The target is a bacterial DUF2384 domain-containing protein: MAQSNVAEERSAERESAVLAQALCRAADILDVPDTVLARIIGVSPASISRLRTGAFKLSRKDKAFELGLLFIRMFRGLDAITGADDTSSRSWMRAENLALRGRPIDLAQSIVGLASLVSYVDARRARV

The starting design was a 63-residue minibinder: MFDDMTQDEVYRFLKEKAKTNPDAAEALEVFLIFEELSGDFLGQDTPINREQADILYVYMRRV

A model of the two together, with the target as the first chain:
Amino acid sequence: MAQSNVAEERSAERESAVLAQALCRAADILDVPDTVLARIIGVSPASISRLRTGAFKLSRKDKAFELGLLFIRMFRGLDAITGADDTSSRSWMRAENLALRGRPIDLAQSIVGLASLVSYVDARRARV
Amino acid sequence: MFDDMTQDEVYRFLKEKAKTNPDAAEALEVFLIFEELSGDFLGQDTPINREQADILYVYMRRV
Repeated sequence: MAQSNVAEERSAERESAVLAQALCRAADILDVPDTVLARIIGVSPASISRLRTGAFKLSRKDKAFELGLLFIRMFRGLDAITGADDTSSRSWMRAENLALRGRPIDLAQSIVGLASLVSYVDARRARV
Repeated sequence: MFDDMTQDEVYRFLKEKAKTNPDAAEALEVFLIFEELSGDFLGQDTPINREQADILYVYMRRV
């Protein structure tokens, strides 16, 4: 009986859907265009369109999954700093940041830049 | 939100909110998917996983 393969496929589909929706919602809140989000997680812009509809599935073994998680972590940290003020968060993403040496929206488009951005917002939202 | 909460505290919080809030009901479904995938249901007193907390934050943002 192939019950375990069916269960694994359903788990992967649910995991992909959960991540995809969170990723797209965070990107929309920050007004990140699909072309930019594609560069952040390392997929084509067409793949982002398909991600929104469920036609494209992110596997936990893919680098795009990990990059998506990092983007969501950055979003949570930024949102905490700005008090969930979308205007402030969108402006922050687009303003030159002297400590980071670039605009966060540009920095997010490379692995090193995204990791630096995550570290920055994590440090600023930490208590004690 | 979630930083100091155990898995049990998150579950109880979401379950209560879900009675009146469809976004919280959606977040509860996501939380239960995470518990099933992780197999950590027996460890309900453990802190919520950071990856799970980050994702759940997005679903709960409007709650």

The site was mostly helical. Binder helix 3 lay across hydrophobic target residues, including V18, A22, L69 and F75, bordered by basic R73 and R76 and acidic D79 and D86. Binder helix 2 met the target helix carrying S11, R14, E15 and V18, while the binder's N-terminal loop reached target R76 and R125.

All structures and outcomes here came from computation, and none was measured experimentally. Mutations always refer to the binder.

## Mutant 1: D3I/E36Y/D54T

All three original residues formed salt bridges: D3 with target R76 and R125, E36 with target R14, and D54 with target R73 and R76.

The mutant was expected to be a much weaker binder than the start. T54 still packed against the target and hydrogen-bonded to its R76, but I3 and Y36 only grazed the surface, and binder R50 lost its bridge to target D122. Removing three acids that faced arginines probably cost too much charge pairing.

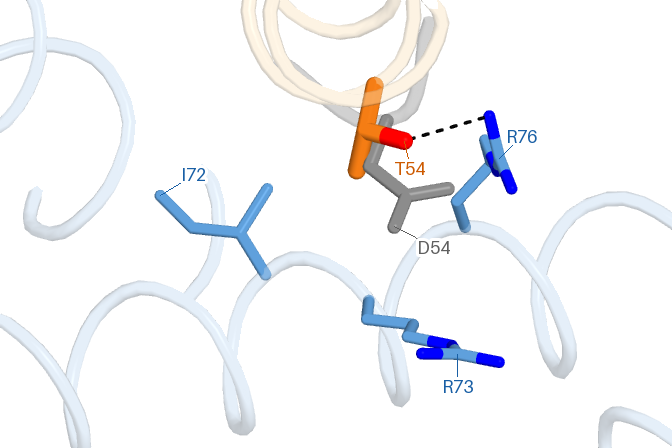
D54T beside target I72, R73 and R76, with the old side chain gray, the new one orange and target residues blue. Throughout, dashed lines are the polar contacts of just the one model drawn; the text goes by what most predictions agree on, which may be fewer bonds.

## Mutant 2: V30D/E36Q/R61K

V30 rested on target V18, and E36 paired with target R14. R61 packed on target I29 and F75, bridged to D79 and D86, and hydrogen-bonded to the A84 backbone.

Much weaker binding was expected, and the binder could not be placed reliably. Putting a carboxylate against a valine is a plausible cause, but there were no trustworthy contacts to support it.

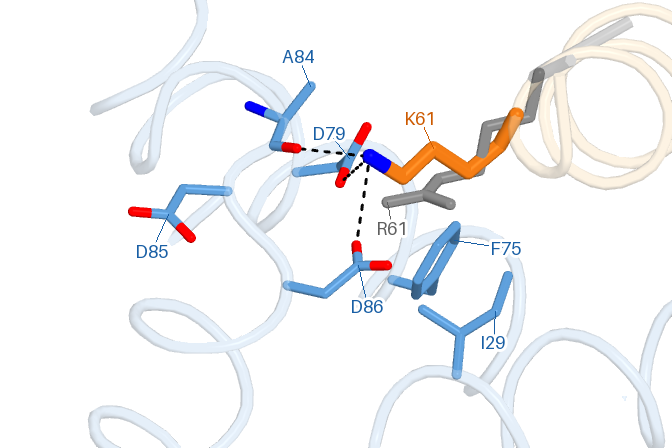
R61K near target I29, F75, D79, A84 and D86.

## Mutant 3: F34L/R50I/V58I

F34 touched target V18, and V58 sat against target A22, R25 and F75. R50 bridged to target D122 while lying near three target arginines.

Expected binding was about the same, so the start remained the running best. I58 also reached target I72, whereas L34 and I50 made little contact. Removing R50 may have traded a salt bridge for relief from repulsion.

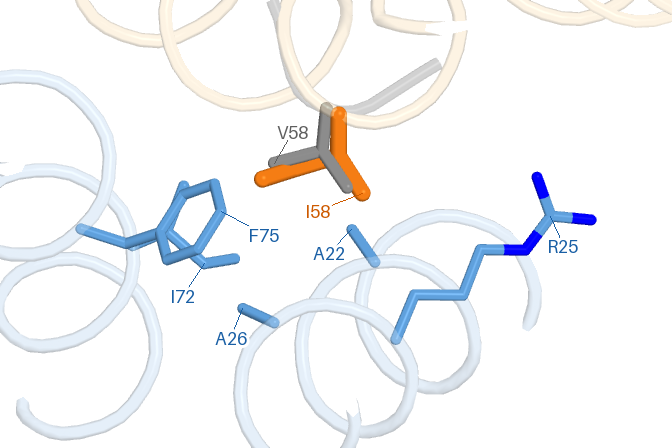
V58I among target A22, R25, I72 and F75.

## Mutant 4: I33V/E36L/R61P

I33 packed against target R14 and E36 paired with its charge, while R61 bridged to target D79 and D86.

This combination was expected to be a far weaker binder, and no dependable pose emerged. Proline lacks a backbone amide hydrogen and may have disturbed the end of helix 3, though its effect could not be separated from the other two changes.

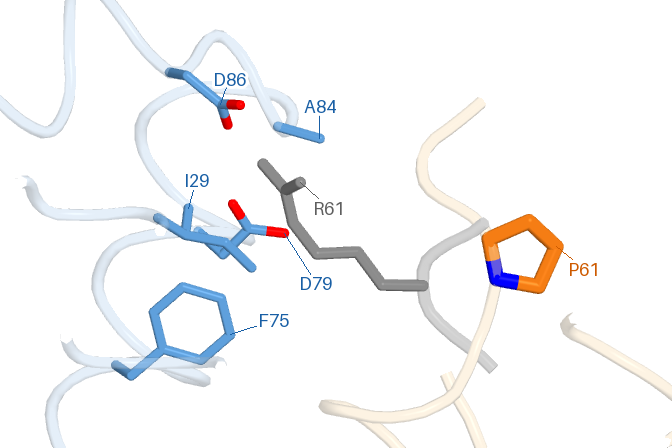
R61P with target I29, F75, D79 and D86.

## Mutant 5: E36Q/A53D/Y57R

E36 bridged to target R14, and A53 just brushed target R76. Y57 lay against target F75, R76 and D79, hydrogen-bonding to the last.

The prediction was for a much weaker binder. D53 gained a salt bridge to target R76, but R57 placed a positive charge beside that same arginine and gave up the tyrosine's other contacts. Q36 had no stable partner, and binder D54 lost its bridge to target R73. These losses apparently outweighed the new pairing.

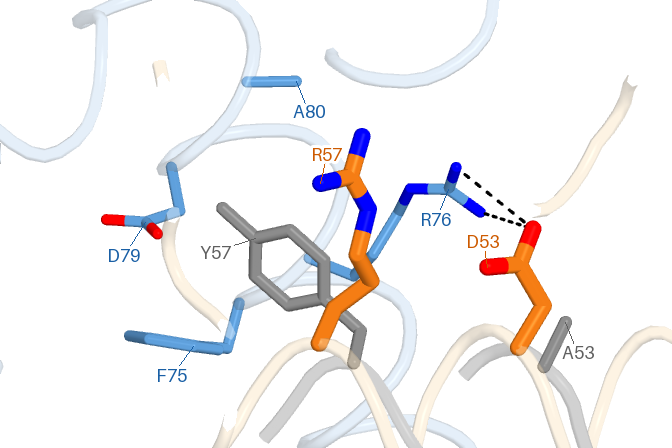
Y57R and A53D beside target F75, R76 and D79.

## Mutant 6: E26D/L37G/Y57M

E26 paired with target R25, L37 packed on target S11 and E15, and Y57 spanned target F75, R76 and D79.

This mutant was expected to be a weaker binder. D26 kept the salt bridge, but G37 scarcely met the target and M57 retained only target R76. Likely costs were the missing tyrosine ring and hydroxyl, and glycine's tendency to loosen a helix.

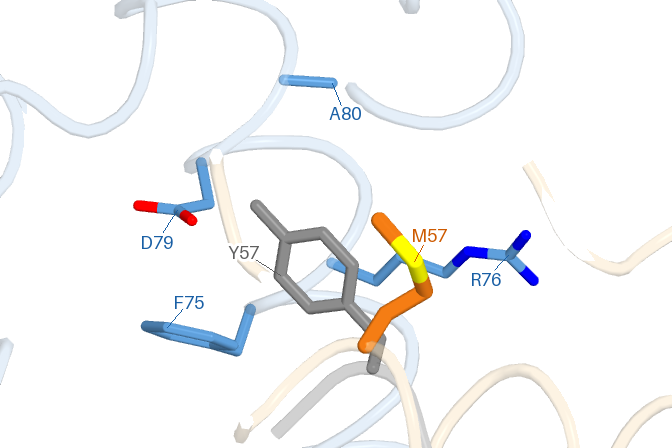
Y57M beside target F75, R76, D79 and A80.

## Mutant 7: R50I/E51R/R61A

R50 bridged to target D122, E51 to target R60, and R61 to target D79 and D86. E51 also leaned on target L69.

Little change in binding was expected, and the mutations were not kept. R51 found a new partner in target E66, A61 still touched target F75, and binder I55 and V58 gained packing. I50 made minimal contact. R61's salt bridges thus seemed dispensable here, perhaps because the new contacts compensated.

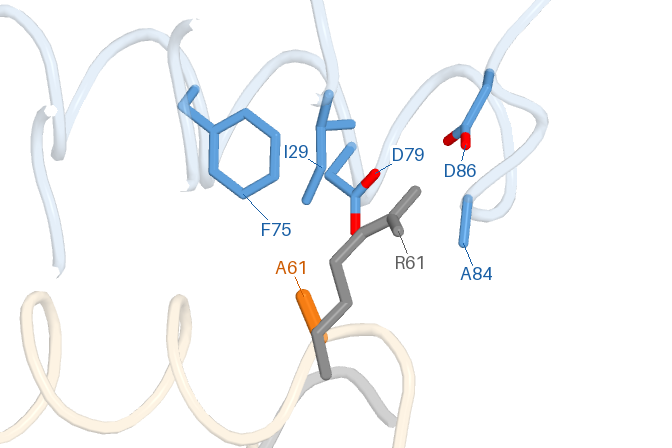
R61A near target I29, F75, D79 and D86.

## Mutant 8: E51L/Y57D/R61K

E51 paired with target R60, while Y57 and R61 both engaged target F75 and D79.

A much weaker binder was expected, with no reliable placement on the target. Aspartate at 57 would remove aromatic packing and could repel target D79, although that explanation rests on the starting structure alone.

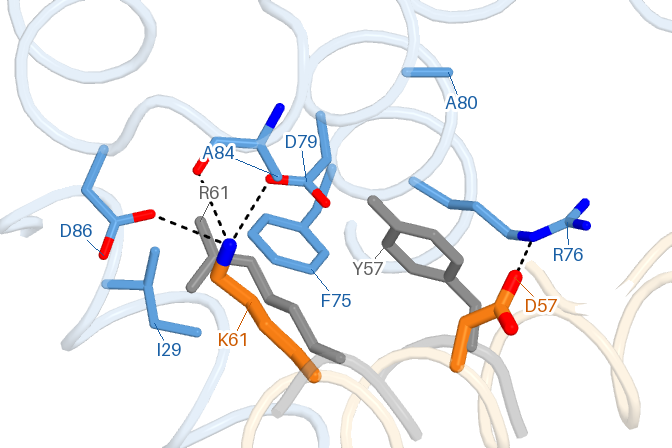
R61K and Y57D with target F75, R76, D79 and D86.

## Mutant 9: E36D/E51Q/Y59F

E36 and E51 bridged to target R14 and R60, respectively. Y59 packed on target V18, Q21 and R25, with hydrogen bonds to Q21 and the V18 backbone.

Binding was expected to be weaker. Both salt bridges disappeared, as did the one between binder R50 and target D122. F59 lacked the hydrogen bonds but packed on target Q21, A22 and R25. The lost charge pairs were a plausible cause, with D36 apparently too short to reach target R14.

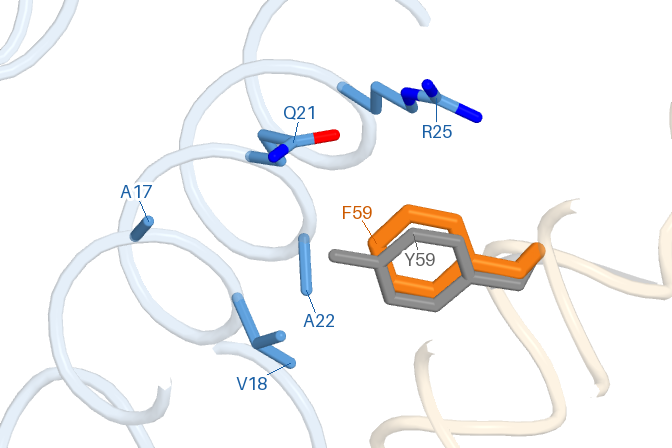
Y59F beside target V18, Q21, A22 and R25.

## Mutant 10: F34S/D54N/R61D

F34 covered target V18, D54 paired with target R73 and R76, and R61 paired with target D79 and D86.

The result was expected to be a far weaker binder, and its pose was too uncertain to read. Each change had a possible cost: less hydrophobic surface at 34, no charge at 54, and an acid facing acids at 61.

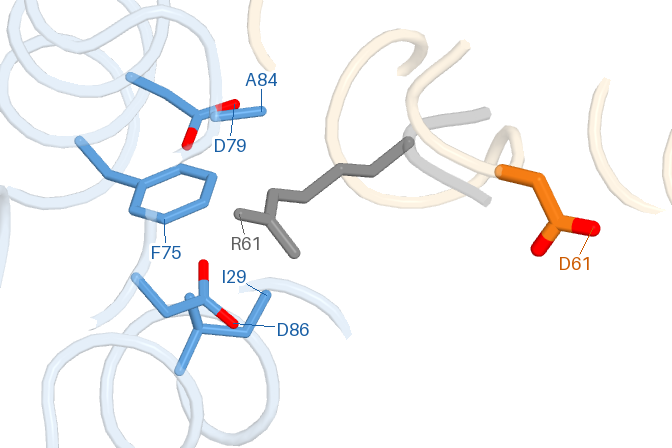
R61D near target F75, D79, A84 and D86.

## Mutant 11: F34L/L37A/Y59F

F34 lay on target V18 and L37 on target S11 and E15. Y59 hydrogen-bonded to target Q21 and the V18 backbone.

This mutant was expected to be a stronger binder and became the running best, carrying all three mutations forward. L34 stayed on target V18, A37 touched target E15, and F59 packed on target V18, Q21, A22 and R25. Binder I33 and E36 gained packing on target V18 and S11, respectively. Smaller side chains may have let the helices settle together more comfortably.

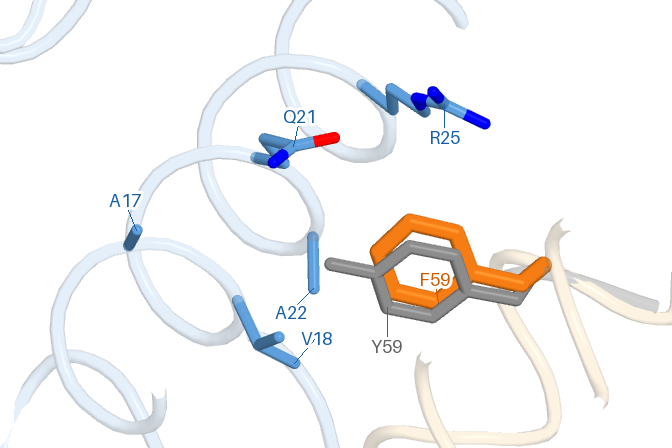
Y59F with target A17, V18, Q21, A22 and R25.

## Mutant 12: V30A/A37E/F59Y

In the new running best, V30 touched target V18, A37 touched target E15, and F59 lay across target V18, Q21, A22 and R25.

Expected binding was essentially unchanged, and nothing was carried forward. A30 still reached target V18, and Y59 recovered its hydrogen bonds. E37 hydrogen-bonded to the backbone of target A12 but sat near the like charge of target E15, so gains and losses may have cancelled.

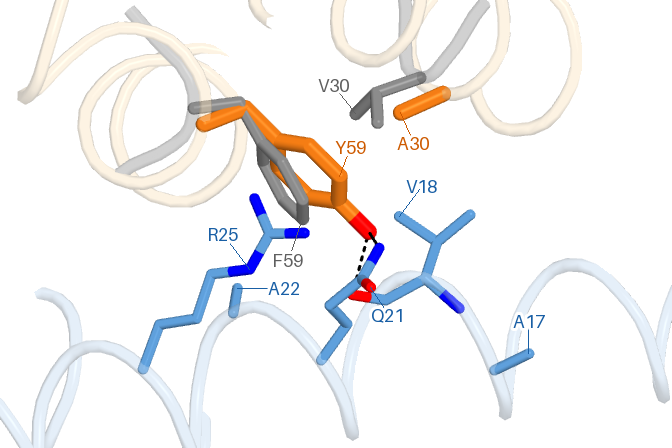
F59Y and V30A around target V18, Q21, A22 and R25.

## Mutant 13: A18G/V30A/N49S

V30 packed on target V18. Binder A18, in helix 1, and N49, in a loop, had no consistent target contact.

The expectation was a stronger binder, and all three mutations joined the running best. A30 kept the contact with target V18, while G18 and S49 stayed off the interface. The contacts did not explain the gain, which might reflect an easier fit at 30 or changes within the binder's own fold.

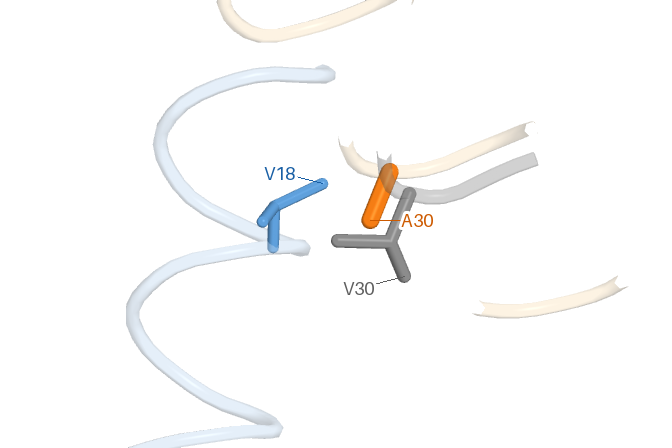
V30A next to target V18.

## Mutant 14: D4G/G43K/F59Y

Binder loop residues D4 and G43 had no lasting target partners, while F59 packed on target V18, Q21, A22 and R25.

This mutant was expected to bind about as well as the running best, which stayed in place. The loop positions remained uninvolved. Y59 exchanged packing on target A22 and R25 for hydrogen bonds to target Q21 and the V18 backbone, seemingly an even trade.

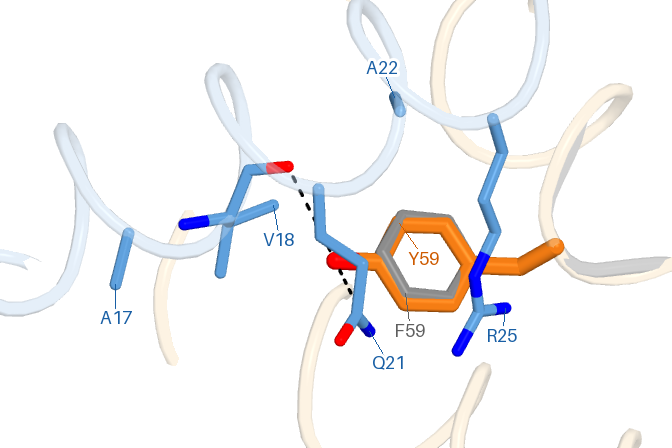
F59Y beside target V18, Q21, A22 and R25.

## Mutant 15: D3I/D54S/V58D

D3 and D54 together paired with target R73, R76 and R125. V58 nestled against target A22, R25 and F75.

Far weaker binding was expected, and the model gave no convincing complex. Two acids had been taken from the arginine cluster and one placed in a largely hydrophobic spot, where shedding its water would probably be costly.

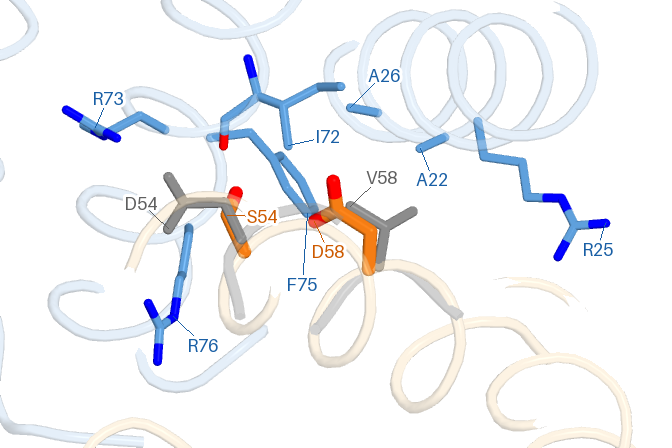
D54S and V58D laid onto the earlier design's pose, with target A22, R25, R73, F75 and R76.

## Mutant 16: L34F/A37L/F59Y

L34 and F59 both packed on target V18. A37 touched target E15 and by now also made a backbone hydrogen bond to target S11.

Restoring these three starting residues was expected to give a much weaker binder. F34 reached more of the target and Y59 hydrogen-bonded to the target V18 backbone, but L37 lost stable contact and binder E51 lost its bridge to target R60. As tyrosine at 59 had been tolerated in mutants 12 and 14, added bulk on helix 2 was the likelier cause.

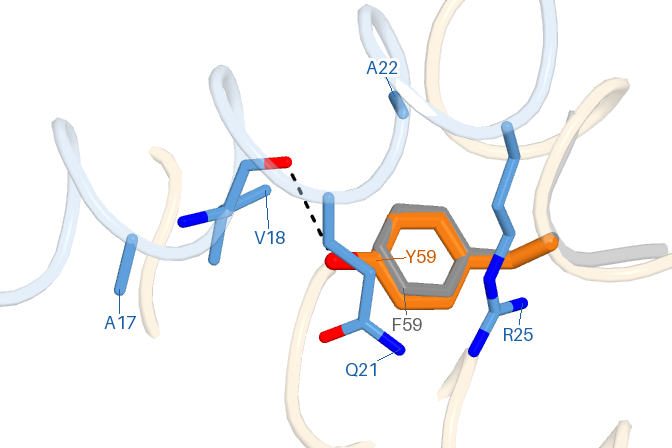
F59Y with target A17, V18, Q21, A22 and R25.

## Mutant 17: R50A/D54N/Y57L

R50 paired with target D122, D54 paired with target R73 and R76, and Y57 contacted target F75, R76 and D79.

A weaker binder was expected. A50 left the interface, N54 and L57 retained only target R76, and binder D3 lost its salt bridges. Because R50 had been replaced without a net penalty in mutants 3 and 7, the changes at 54 and 57 were the stronger suspects.

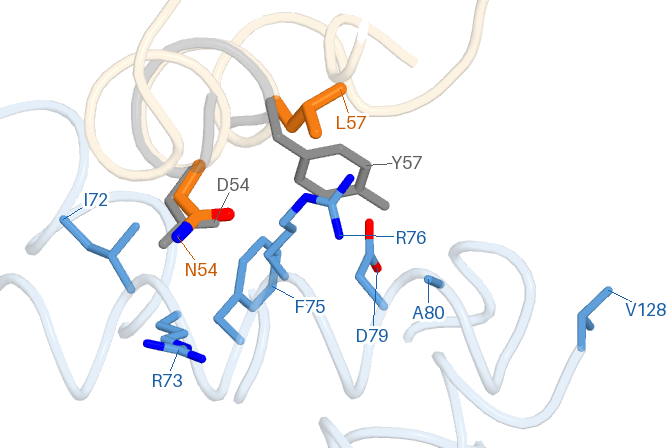
D54N and Y57L near target R73, F75, R76 and D79.

## Mutant 18: I33W/A37T/F59M

I33 packed on target R14 and V18, A37 met target S11 and E15, and F59 covered target V18, Q21, A22 and R25.

This mutant was expected to be a much weaker binder. W33 added target E15, but T37 held no stable contact. M59 packed only on target Q21, with a backbone hydrogen bond to target R25. The large tryptophan may have displaced helix 2, and flexible methionine seemed a poor substitute for a flat ring.

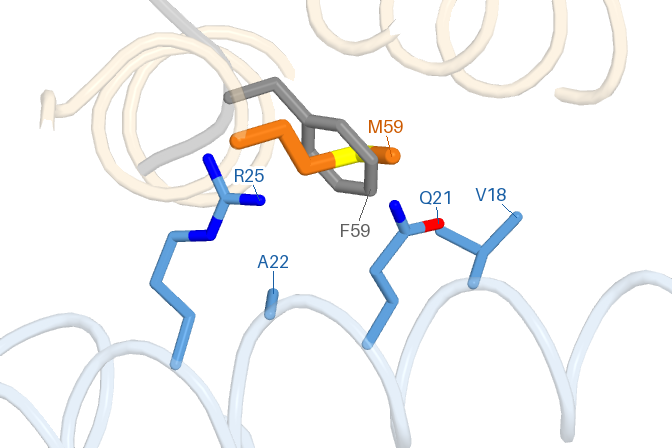
F59M among target V18, Q21, A22 and R25.

## Mutant 19: D4F/A30V/A37L

D4 had no regular target partner, A30 rested on target V18, and A37 met target S11 and E15.

Binding was expected to be much weaker. F4 stayed off the interface and V30 still touched target V18. L37 packed on target S11 and E15 without the backbone hydrogen bond, and binder F59 lost target V18. Larger side chains may have propped the helices apart, although an effect of D4F on the binder itself could not be excluded.

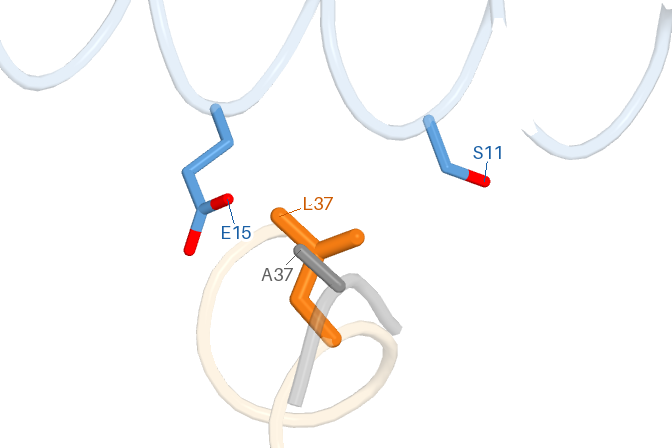
A37L beside target S11 and E15.

## The final design and its lessons

The overall best was mutant 13: MFDDMTQDEVYRFLKEKGKTNPDAAEALEAFLILEEASGDFLGQDTPISREQADILYVFMRRV

It carried A18G/V30A/F34L/L37A/N49S/Y59F, had a confidently predicted interface, and was expected to be a much stronger binder than the start.

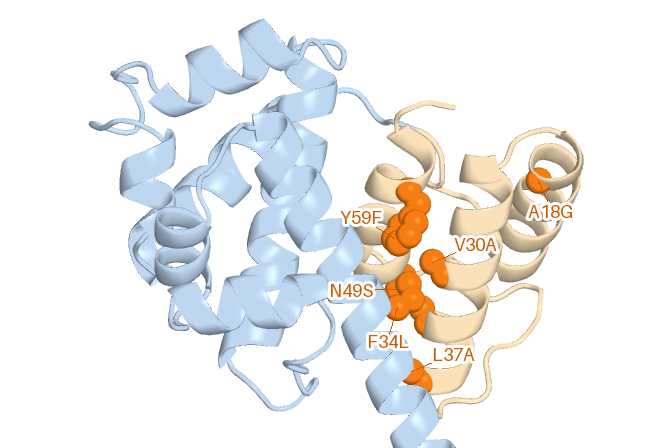
The final complex, with the target pale blue, the binder pale orange and side chains that differ from the start as orange spheres.

The predictions favor a binder that meets this target's arginines with acids: D3 and D54 at the target's R73, R76 and R125 cluster, and E36 at target R14. On helix 3 they favor tyrosine at 57, against target F75, R76 and D79, along with valine or isoleucine at 58 and an aromatic ring at 59, either phenylalanine or tyrosine. Every mutant that altered binder position 3, 36, 54 or 57 was expected to be weaker, although mutations always came in groups, so individual contributions remain inferences.

On helix 2, facing target S11 through V18, the predictions favor compact packing, with alanine at 30 and 37, isoleucine at 33 and leucine at 34. Size was not the whole story at 37, since glutamate was tolerated in one combination while glycine and threonine appeared in mutants predicted to be weaker. Binder positions 50, 51 and 61 allowed some exchange despite their salt bridges, though lysine, proline and aspartate at 61 occurred only in mutants with no reliable pose.

The predictions argue against acids on hydrophobic contacts such as binder positions 30 and 58, either charge at 57, and extra hydrophobic bulk on helix 2, even where a larger side chain touches more of the target.